# Designing a nanobody against S-adenosylmethionine tRNA ribosyltransferase

The target is a bacterial S-adenosylmethionine tRNA ribosyltransferase.

Target sequence: MAAQNNDTRGSNRDVRTAIMQLLAARGPDKTICPSEAARRVRPDAWRPLLPIVREAAGQLAAAGTIVVQQGDRTVDVADARGPIRLALASGKSQQQNSQDEKPDP

Starting nanobody, numbered sequentially along the chain: EVQLLESGGGLVQPGGSLRLSCAASGRGFVLYTLAWFRQAPGKERELVSEIGPFLDTDYADSVKGRFTISRDNSKNTLYLQMNSLKPEDTAVYYCNARNPFLPIIIHYWGQGTLVTVSS

Predicted starting complex, target first:
């Protein structure tokens, strides 16, 4: 955020769009990393976008649009340290748990 | 792909209110731009309102200030709150979904729910 003192509102919208385009193309069972979204927006100068990607991911997660993951855990991006993954939120009738398959014996 | 089912239509007097719902089934609800369209007898289907995946909304001029579109991603449901209803709002109301993030735009439609505004 502080490292981006120009049009951060436009960059945030571009990043949110990139996240959703990548997730839409990849499919509901896959994840992306923040660098993929940043590179989609600005291939030649993407590293400064990484804080904006984390901010955008937090906004999308708060809206229930995506989940932020570390390993197999859903995390709050504000509390996460280290690499994260982004995935679409489940489209089931309950947002509390993702249910990709039923439990089996 | 997504299947859409509208409900909440009915007969109401001018000045009254109705709330329409559209239940979505399938995957990827959070990706869609969702919309309400309506078609009155003898007229073309027209956009009433839409709400994008980032929650931006748009309204036809004829309904601004009276209708409110909303979505609940946890319930895979789209809503339309219709207040101050007028006879010219009489129509079949259709739920619509499209994925704006793909290069080819495919529209998915519900079967419609009838709203009649009459004395």
């Amino acid at each position: 955020m502080a490292a981006q003192n120009n049009d951060t509102r436009g960059s945030n919208r571009d990043v949110r769009t990139a996240i959703m385009q990548l997730l839409a193309a990849r499919g509901p069972d896959k994840t992306i990393c923040p660098s993929e979204a940043a590179r989609r927006v600005r291939p030649d100068a993407w590293r400064p976008l990484l804080p904006i990607v984390r901010e955008a991911a937090g906004q999308l997660a708060a809206a229930g649009t995506i989940v932020v993951q570390q390993g197999d855990r859903t995390v709050d991006v504000a509390d996460a340290r280290g690499p994260i993954r982004l995935a679409l939120a489940s489209g089931k009738s309950q947002q509390q748990n993702s249910q990709d398959e039923k439990p089996d014996p | 792909e997504v299947q859409l089912l509208e409900s909440g239509g009915g007969l109401v007097q001018p000045g009254g209110s109705l709330r329409l719902s559209c239940a979505a089934s399938g995957r990827g609800f959070v990706l869609y731009t969702l919309a309400w369209f309506r078609q009155a007898p003898g007229k073309e289907r027209e956009l009433v309102s839409e709400i994008g995946p980032f929650l931006d909304t748009d309204y036809a001029d004829s309904v601004k200030g009276r209708f409110t579109i909303s979505r609940d991603n946890s319930k895979n449901t789209l809503y339309l709150q219709m207040n101050s209803l007028k006879p010219e709002d009489t129509a079949v109301y259709y739920c619509n979904a499209r994925n704006p993030f793909l290069p080819i735009i495919i529209h998915y439609w519900g079967q419609g729910t009838l709203v009649t505004v009459s004395s």

All structures and binding outcomes here are computed, not measured.

## F54->D

Binder F54, in CDR2, rests against target R16, M20 and L60. With aspartate there, the variant is a better predicted binder and becomes the template, the design on which further replacements are made.

The binder shifts, and D54 hydrogen-bonds to target T17 and, through a backbone bond, to R16. Binder L55 gains target L60 and A63, while binder L102 leaves target A24. A small polar group seems to suit this stretch of helix.

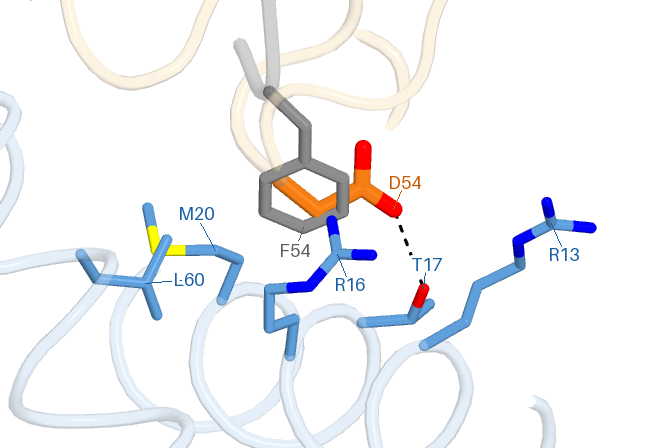
F54->D near target R16, T17 and M20, with the old side chain gray, the new one orange and target residues blue. Each close-up shows one of several predicted models, with close polar atoms joined by dashes; the description keeps to bonds found in a majority of the models.

## V30->W/L31->I/P53->L/D54->W

In CDR1, V30 touches target T65, and L31 touches target A24 and L88. In CDR2, P53 grazes target M20, L60 and T65, while D54 bonds to target R16 and T17.

The result is a far poorer predicted binder, with no reliable placement on the target. Added bulk and lost hydrogen bonding are both plausible causes.

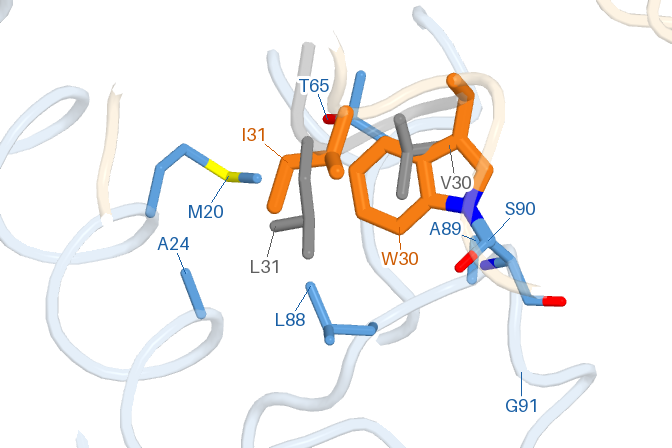
V30->W/L31->I near target A24, T65 and L88.

## V30->S/L31->I

Here only CDR1 changes, where V30 meets target T65 and L31 meets target A24 and L88. This pair makes a much poorer predicted binder, without a dependable pose. Serine's polarity or isoleucine's branching near the backbone may spoil the packing.

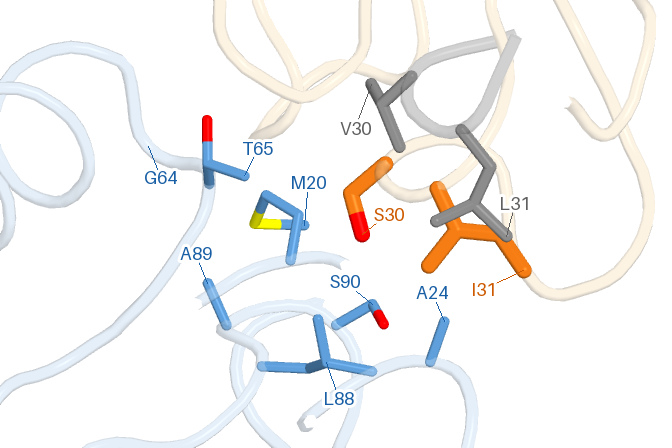
V30->S/L31->I beside target A24, T65 and L88.

## G28->H

Binder G28, in CDR1, has no stable target contact. The histidine variant is about as good a predicted binder as the template and is not kept. Its ring reaches P28 in a target loop, a contact that apparently adds little alone.

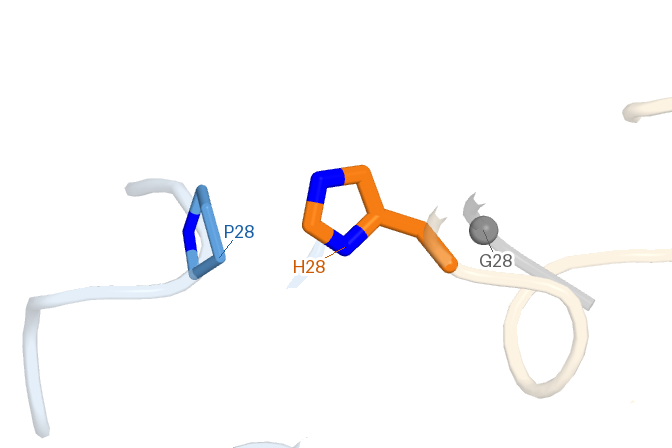
G28->H beside target P28.

## L55->I

CDR2 residue L55 lies against target L60 and A63. Isoleucine gives a poorer predicted binder. It keeps target L60 but trades A63 for R16 and Q59. Since the two side chains are similarly hydrophobic, shape probably makes the difference.

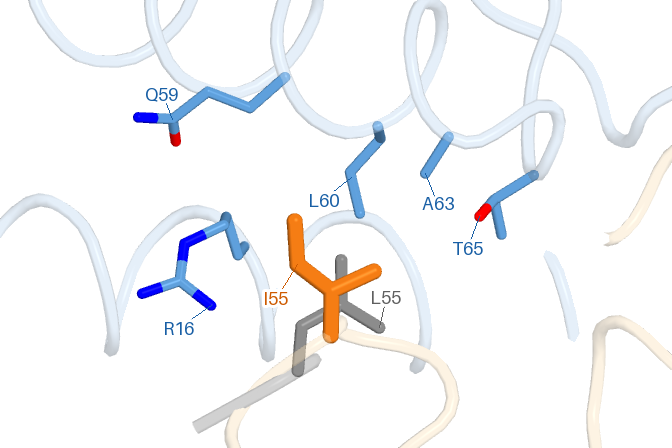
L55->I among target R16, Q59, L60 and A63.

## L55->S/F101->W

Binder L55 covers target L60 and A63, and F101, in CDR3, covers target M20, Q21 and A24. Replacing both yields a far poorer predicted binder.

W101 keeps those partners and adds target T17, but S55 makes no lasting contact. The binder shifts, and its D54 loses the hydrogen bonds to target R16 and T17. Either removing leucine or enlarging the ring could unseat CDR2.

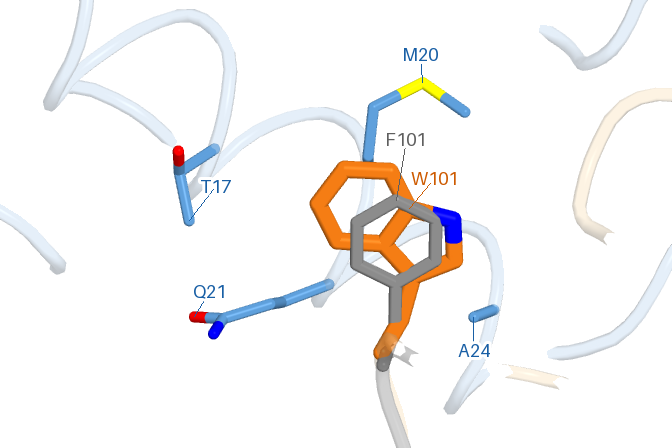
F101->W near target T17, M20, Q21 and A24, with the old binder overlaid on the new pose.

## L31->E

Binder L31 sits against target A24 and L88. Glutamate alone makes this a far poorer predicted binder, and its position on the target becomes uncertain. The likely reason is the cost of burying a charge against nonpolar side chains.

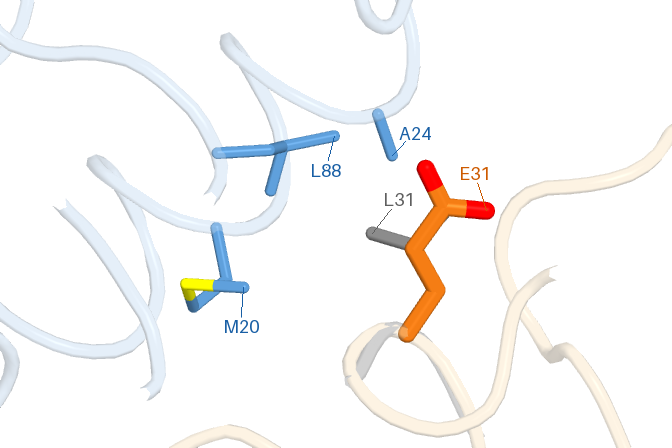
L31->E near target M20, A24 and L88, with the variant overlaid on the earlier pose.

## T57->I/L102->R

Neither T57 in CDR2 nor L102 in CDR3 holds a steady target contact in the template. The variant is a better predicted binder, and both replacements are carried forward. Neither new residue engages the target consistently, so contacts do not explain the gain.

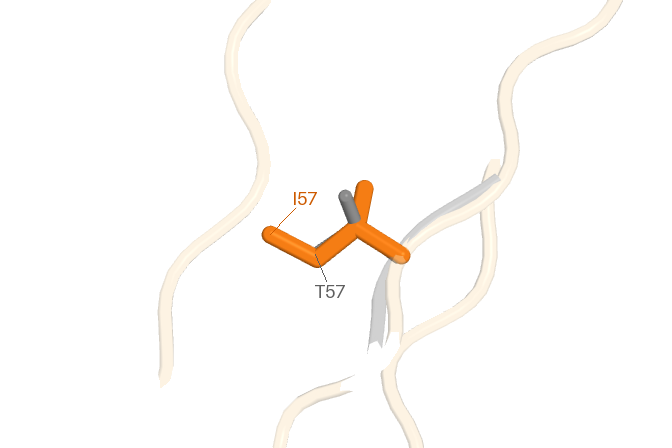
T57->I, with the old binder overlaid on the new pose and no target residue near enough to draw.

## P53->K/D54->Y/D56->V/F101->V

In CDR2, P53 brushes the surface around target M20, D54 bonds to target R16 and T17, and D56 forms a salt bridge with target R13. Binder F101 covers target M20, Q21 and A24.

A much poorer predicted binder results, lacking a credible pose. Removing two acids and adding lysine near target arginines probably hurts, as may losing the CDR3 ring.

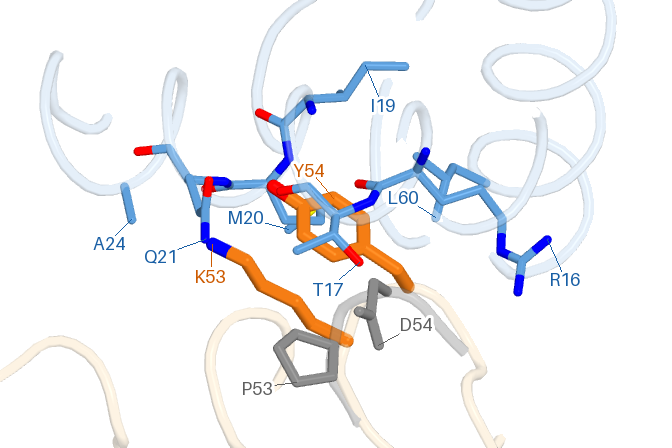
P53->K/D54->Y near target R16, T17 and M20, with the variant overlaid on the earlier pose.

## D54->L/F101->I

Binder D54 bonds to target R16 and T17, and binder F101 lies over target M20, Q21 and A24. This variant is a far poorer predicted binder and cannot be placed reliably. Leucine's side chain cannot hydrogen-bond, and isoleucine lacks a broad, flat face; either may matter.

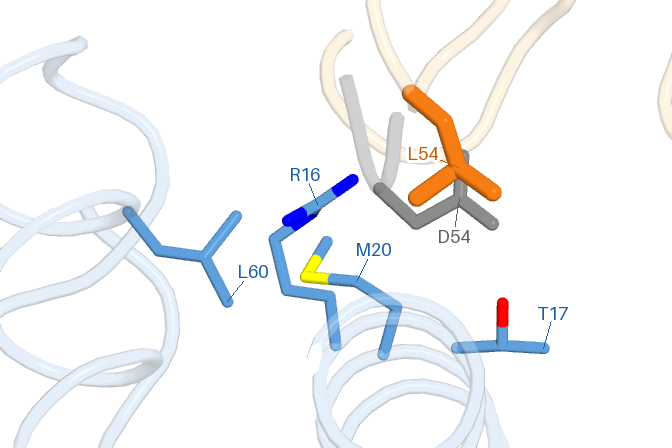
D54->L near target R16, T17, M20 and L60.

## R27->Y/L31->M/P53->G/F101->D

CDR1 residue R27 hydrogen-bonds to target Q94. Binder L31 and F101 share target A24, and binder P53 skims target M20. Together, the replacements produce a far poorer predicted binder with no trustworthy pose. Aspartate facing a largely nonpolar patch is one suspect, and glycine may loosen CDR2.

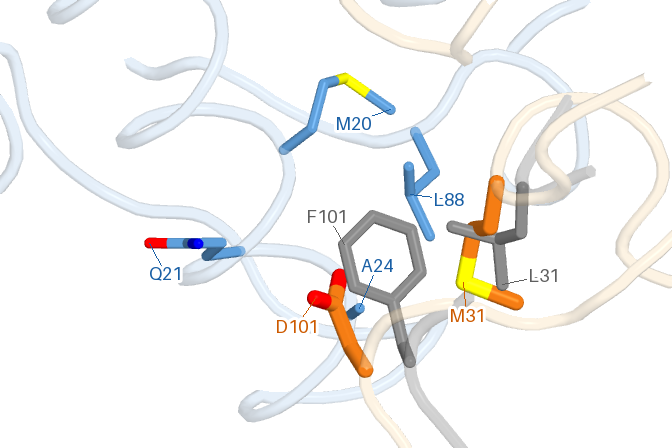
L31->M/F101->D near target M20, Q21, A24 and L88.

## G28->H/G52->A/D54->N/R98->K

Binder G28, G52 (CDR2) and R98 (CDR3) have no stable target partners, while D54 bonds to target R16 and T17. The combination is a better predicted binder and becomes the template.

N54 preserves both hydrogen bonds, so these do not require a negative charge. Binder H28 meets target P28, P53 settles onto target M20, and D56 adds a salt bridge to target R16. A better-seated CDR2 may explain the gain, but no single replacement can take the credit.

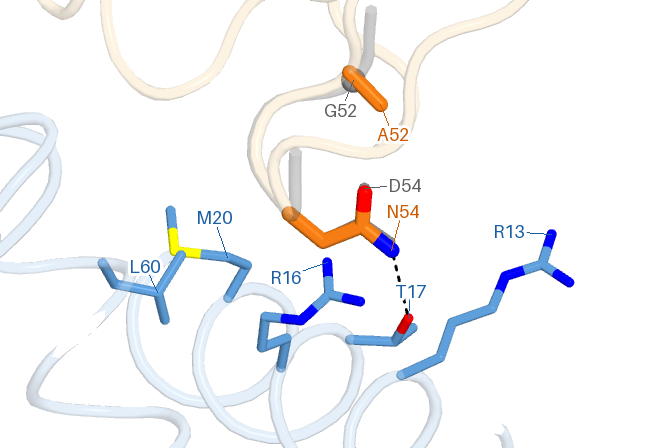
G52->A/D54->N near target R13, R16, T17 and M20.

## N54->K

Binder N54 hydrogen-bonds to target R16 and T17. Lysine turns the template into a much poorer predicted binder. The bonds survive, but its positive charge lies close to target R13, the pose shifts, and binder P53 leaves target M20. Charge repulsion is the likely cause.

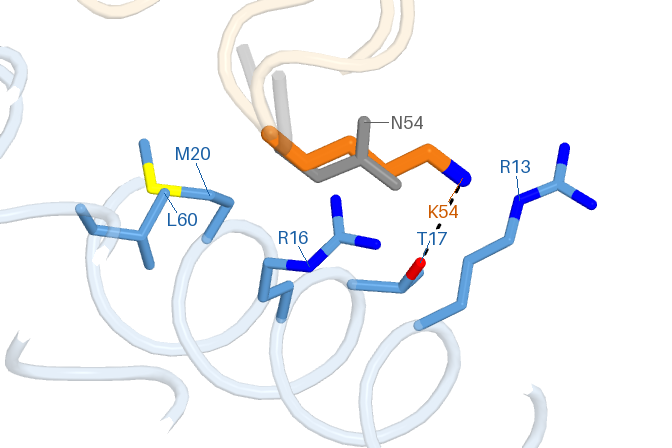
N54->K near target R13, R16 and T17.

## D56->P

Binder D56 forms salt bridges with target R13 and R16. The proline variant is a far poorer predicted binder. It adopts a different pose, in which P56 has no steady partner. Losing the charge pairing probably matters, although proline may also distort the loop.

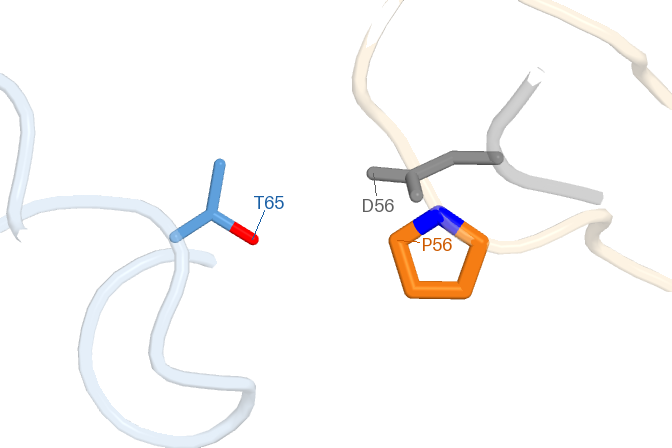
D56->P and target T65, with the old binder overlaid on the new pose.

## V30->A

Binder V30 rests on target T65. Trimming it to alanine leaves a poorer predicted binder. A30 still touches T65, but the binder shifts and its framework residue N73 loses a hydrogen bond to the backbone of target A63. Valine's bulk may help keep that bond aligned.

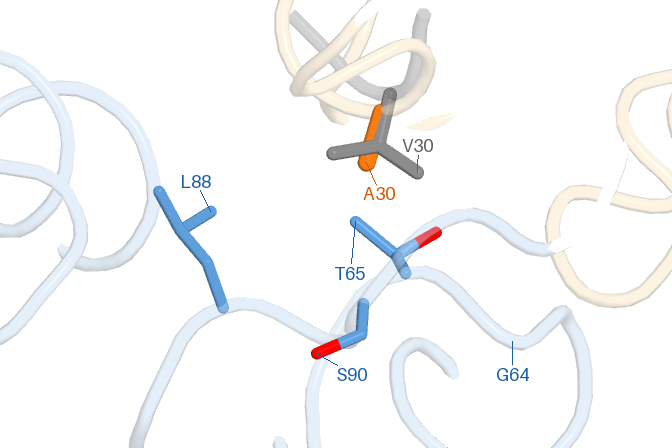
V30->A near target G64, T65 and L88.

## H28->G/A52->G/N54->F/R102->A

Binder H28 touches target P28, and N54 bonds to target R16 and T17; binder A52 and R102 lack steady partners. This variant is a much poorer predicted binder.

F54 again lies against target R16, M20 and L60, without hydrogen bonds. In the shifted pose, binder R27 gains a salt bridge to target D29, but binder P53, L55 and D56 lose their packing against target M20, L60 and R13, respectively. The losses in CDR2 seem to outweigh the gains in CDR1.

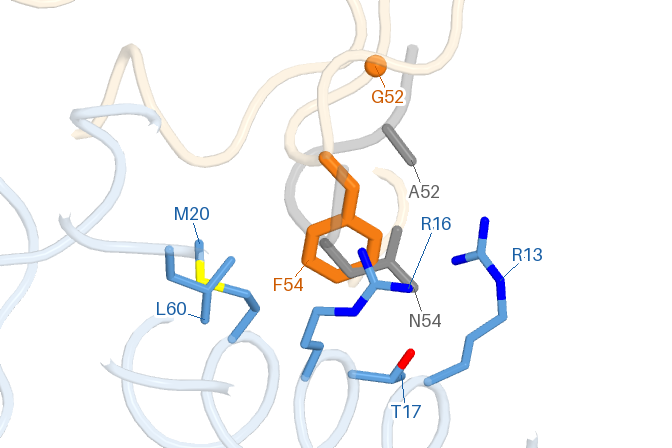
A52->G/N54->F near target R16, M20 and L60.

## L31->Y/F101->M

Binder L31 contacts target A24 and L88, and F101 contacts target M20, Q21 and A24. The pair of replacements gives a far poorer predicted binder.

Y31 keeps its partners, but M101 misses target Q21, and the pose shifts, breaking the bond from binder N73 to target A63. Tyrosine may be too large, or methionine too narrow.

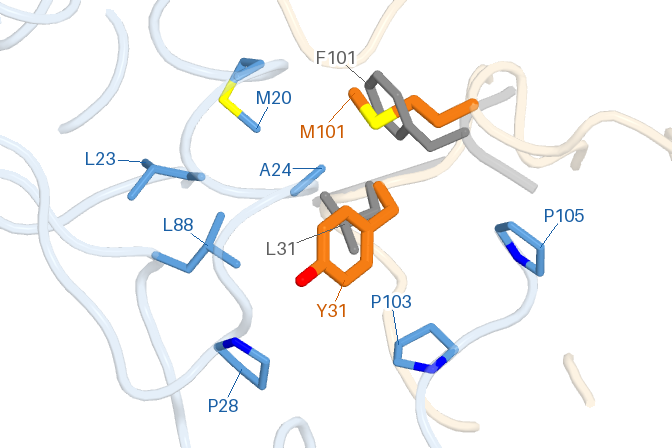
L31->Y/F101->M near target M20, A24 and L88, with the old binder overlaid on the new pose.

## L34->M/A52->S/N54->D/D58->K

Binder L34 in CDR1 and A52 and D58 in CDR2 make no lasting target contact; N54 bonds to target R16 and T17. The outcome is a poorer predicted binder.

D54 keeps both bonds, but the binder shifts and its D56 loses the salt bridge to target R16. That loss may explain the decline, though it cannot be traced to one replacement.

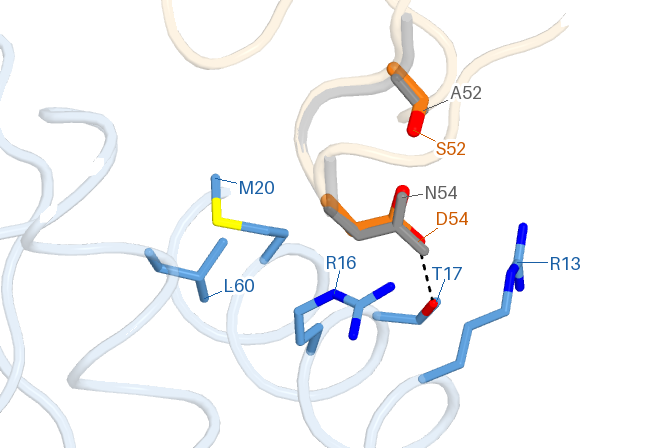
A52->S/N54->D near target R13, R16 and T17.

## What this target wants from a binder

The best design carries G28->H/G52->A/F54->N/T57->I/R98->K/L102->R. It is a far better predicted binder than the starting nanobody, with a confidently modelled interface.

Best sequence: EVQLLESGGGLVQPGGSLRLSCAASGRHFVLYTLAWFRQAPGKERELVSEIAPNLDIDYADSVKGRFTISRDNSKNTLYLQMNSLKPEDTAVYYCNAKNPFRPIIIHYWGQGTLVTVSS

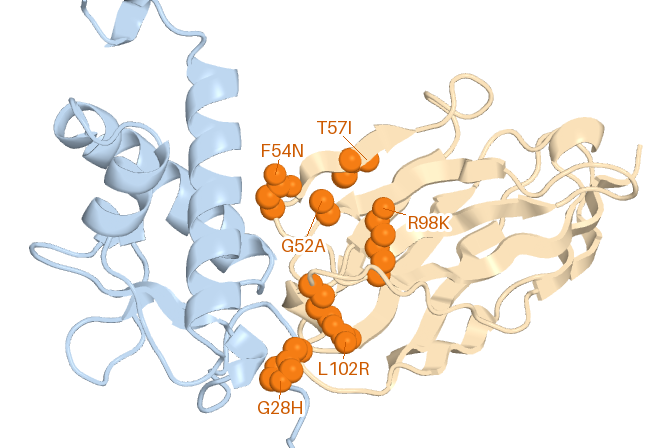
The whole complex, with the target pale blue, the binder pale orange and side chains that differ from the start as orange spheres.

In CDR2, the predictions favor a small hydrogen-bonding residue at 54, facing target R16 and T17, and aspartate at 56, pairing with target R13 and R16. The best design has asparagine at 54, though its advantage over aspartate is never isolated.

Nonpolar positions appear to need particular shapes: valine at 30 for target T65, leucine at 31 for target A24 and L88, and leucine at 55 for target L60 and A63. Binder P53 and F101, both on target M20, also look worth keeping, although they change only alongside other residues.

The predictions disfavor a positive charge or large hydrophobic group at 54, an acid at 31, proline at 56, and changes that pull framework N73 away from target A63.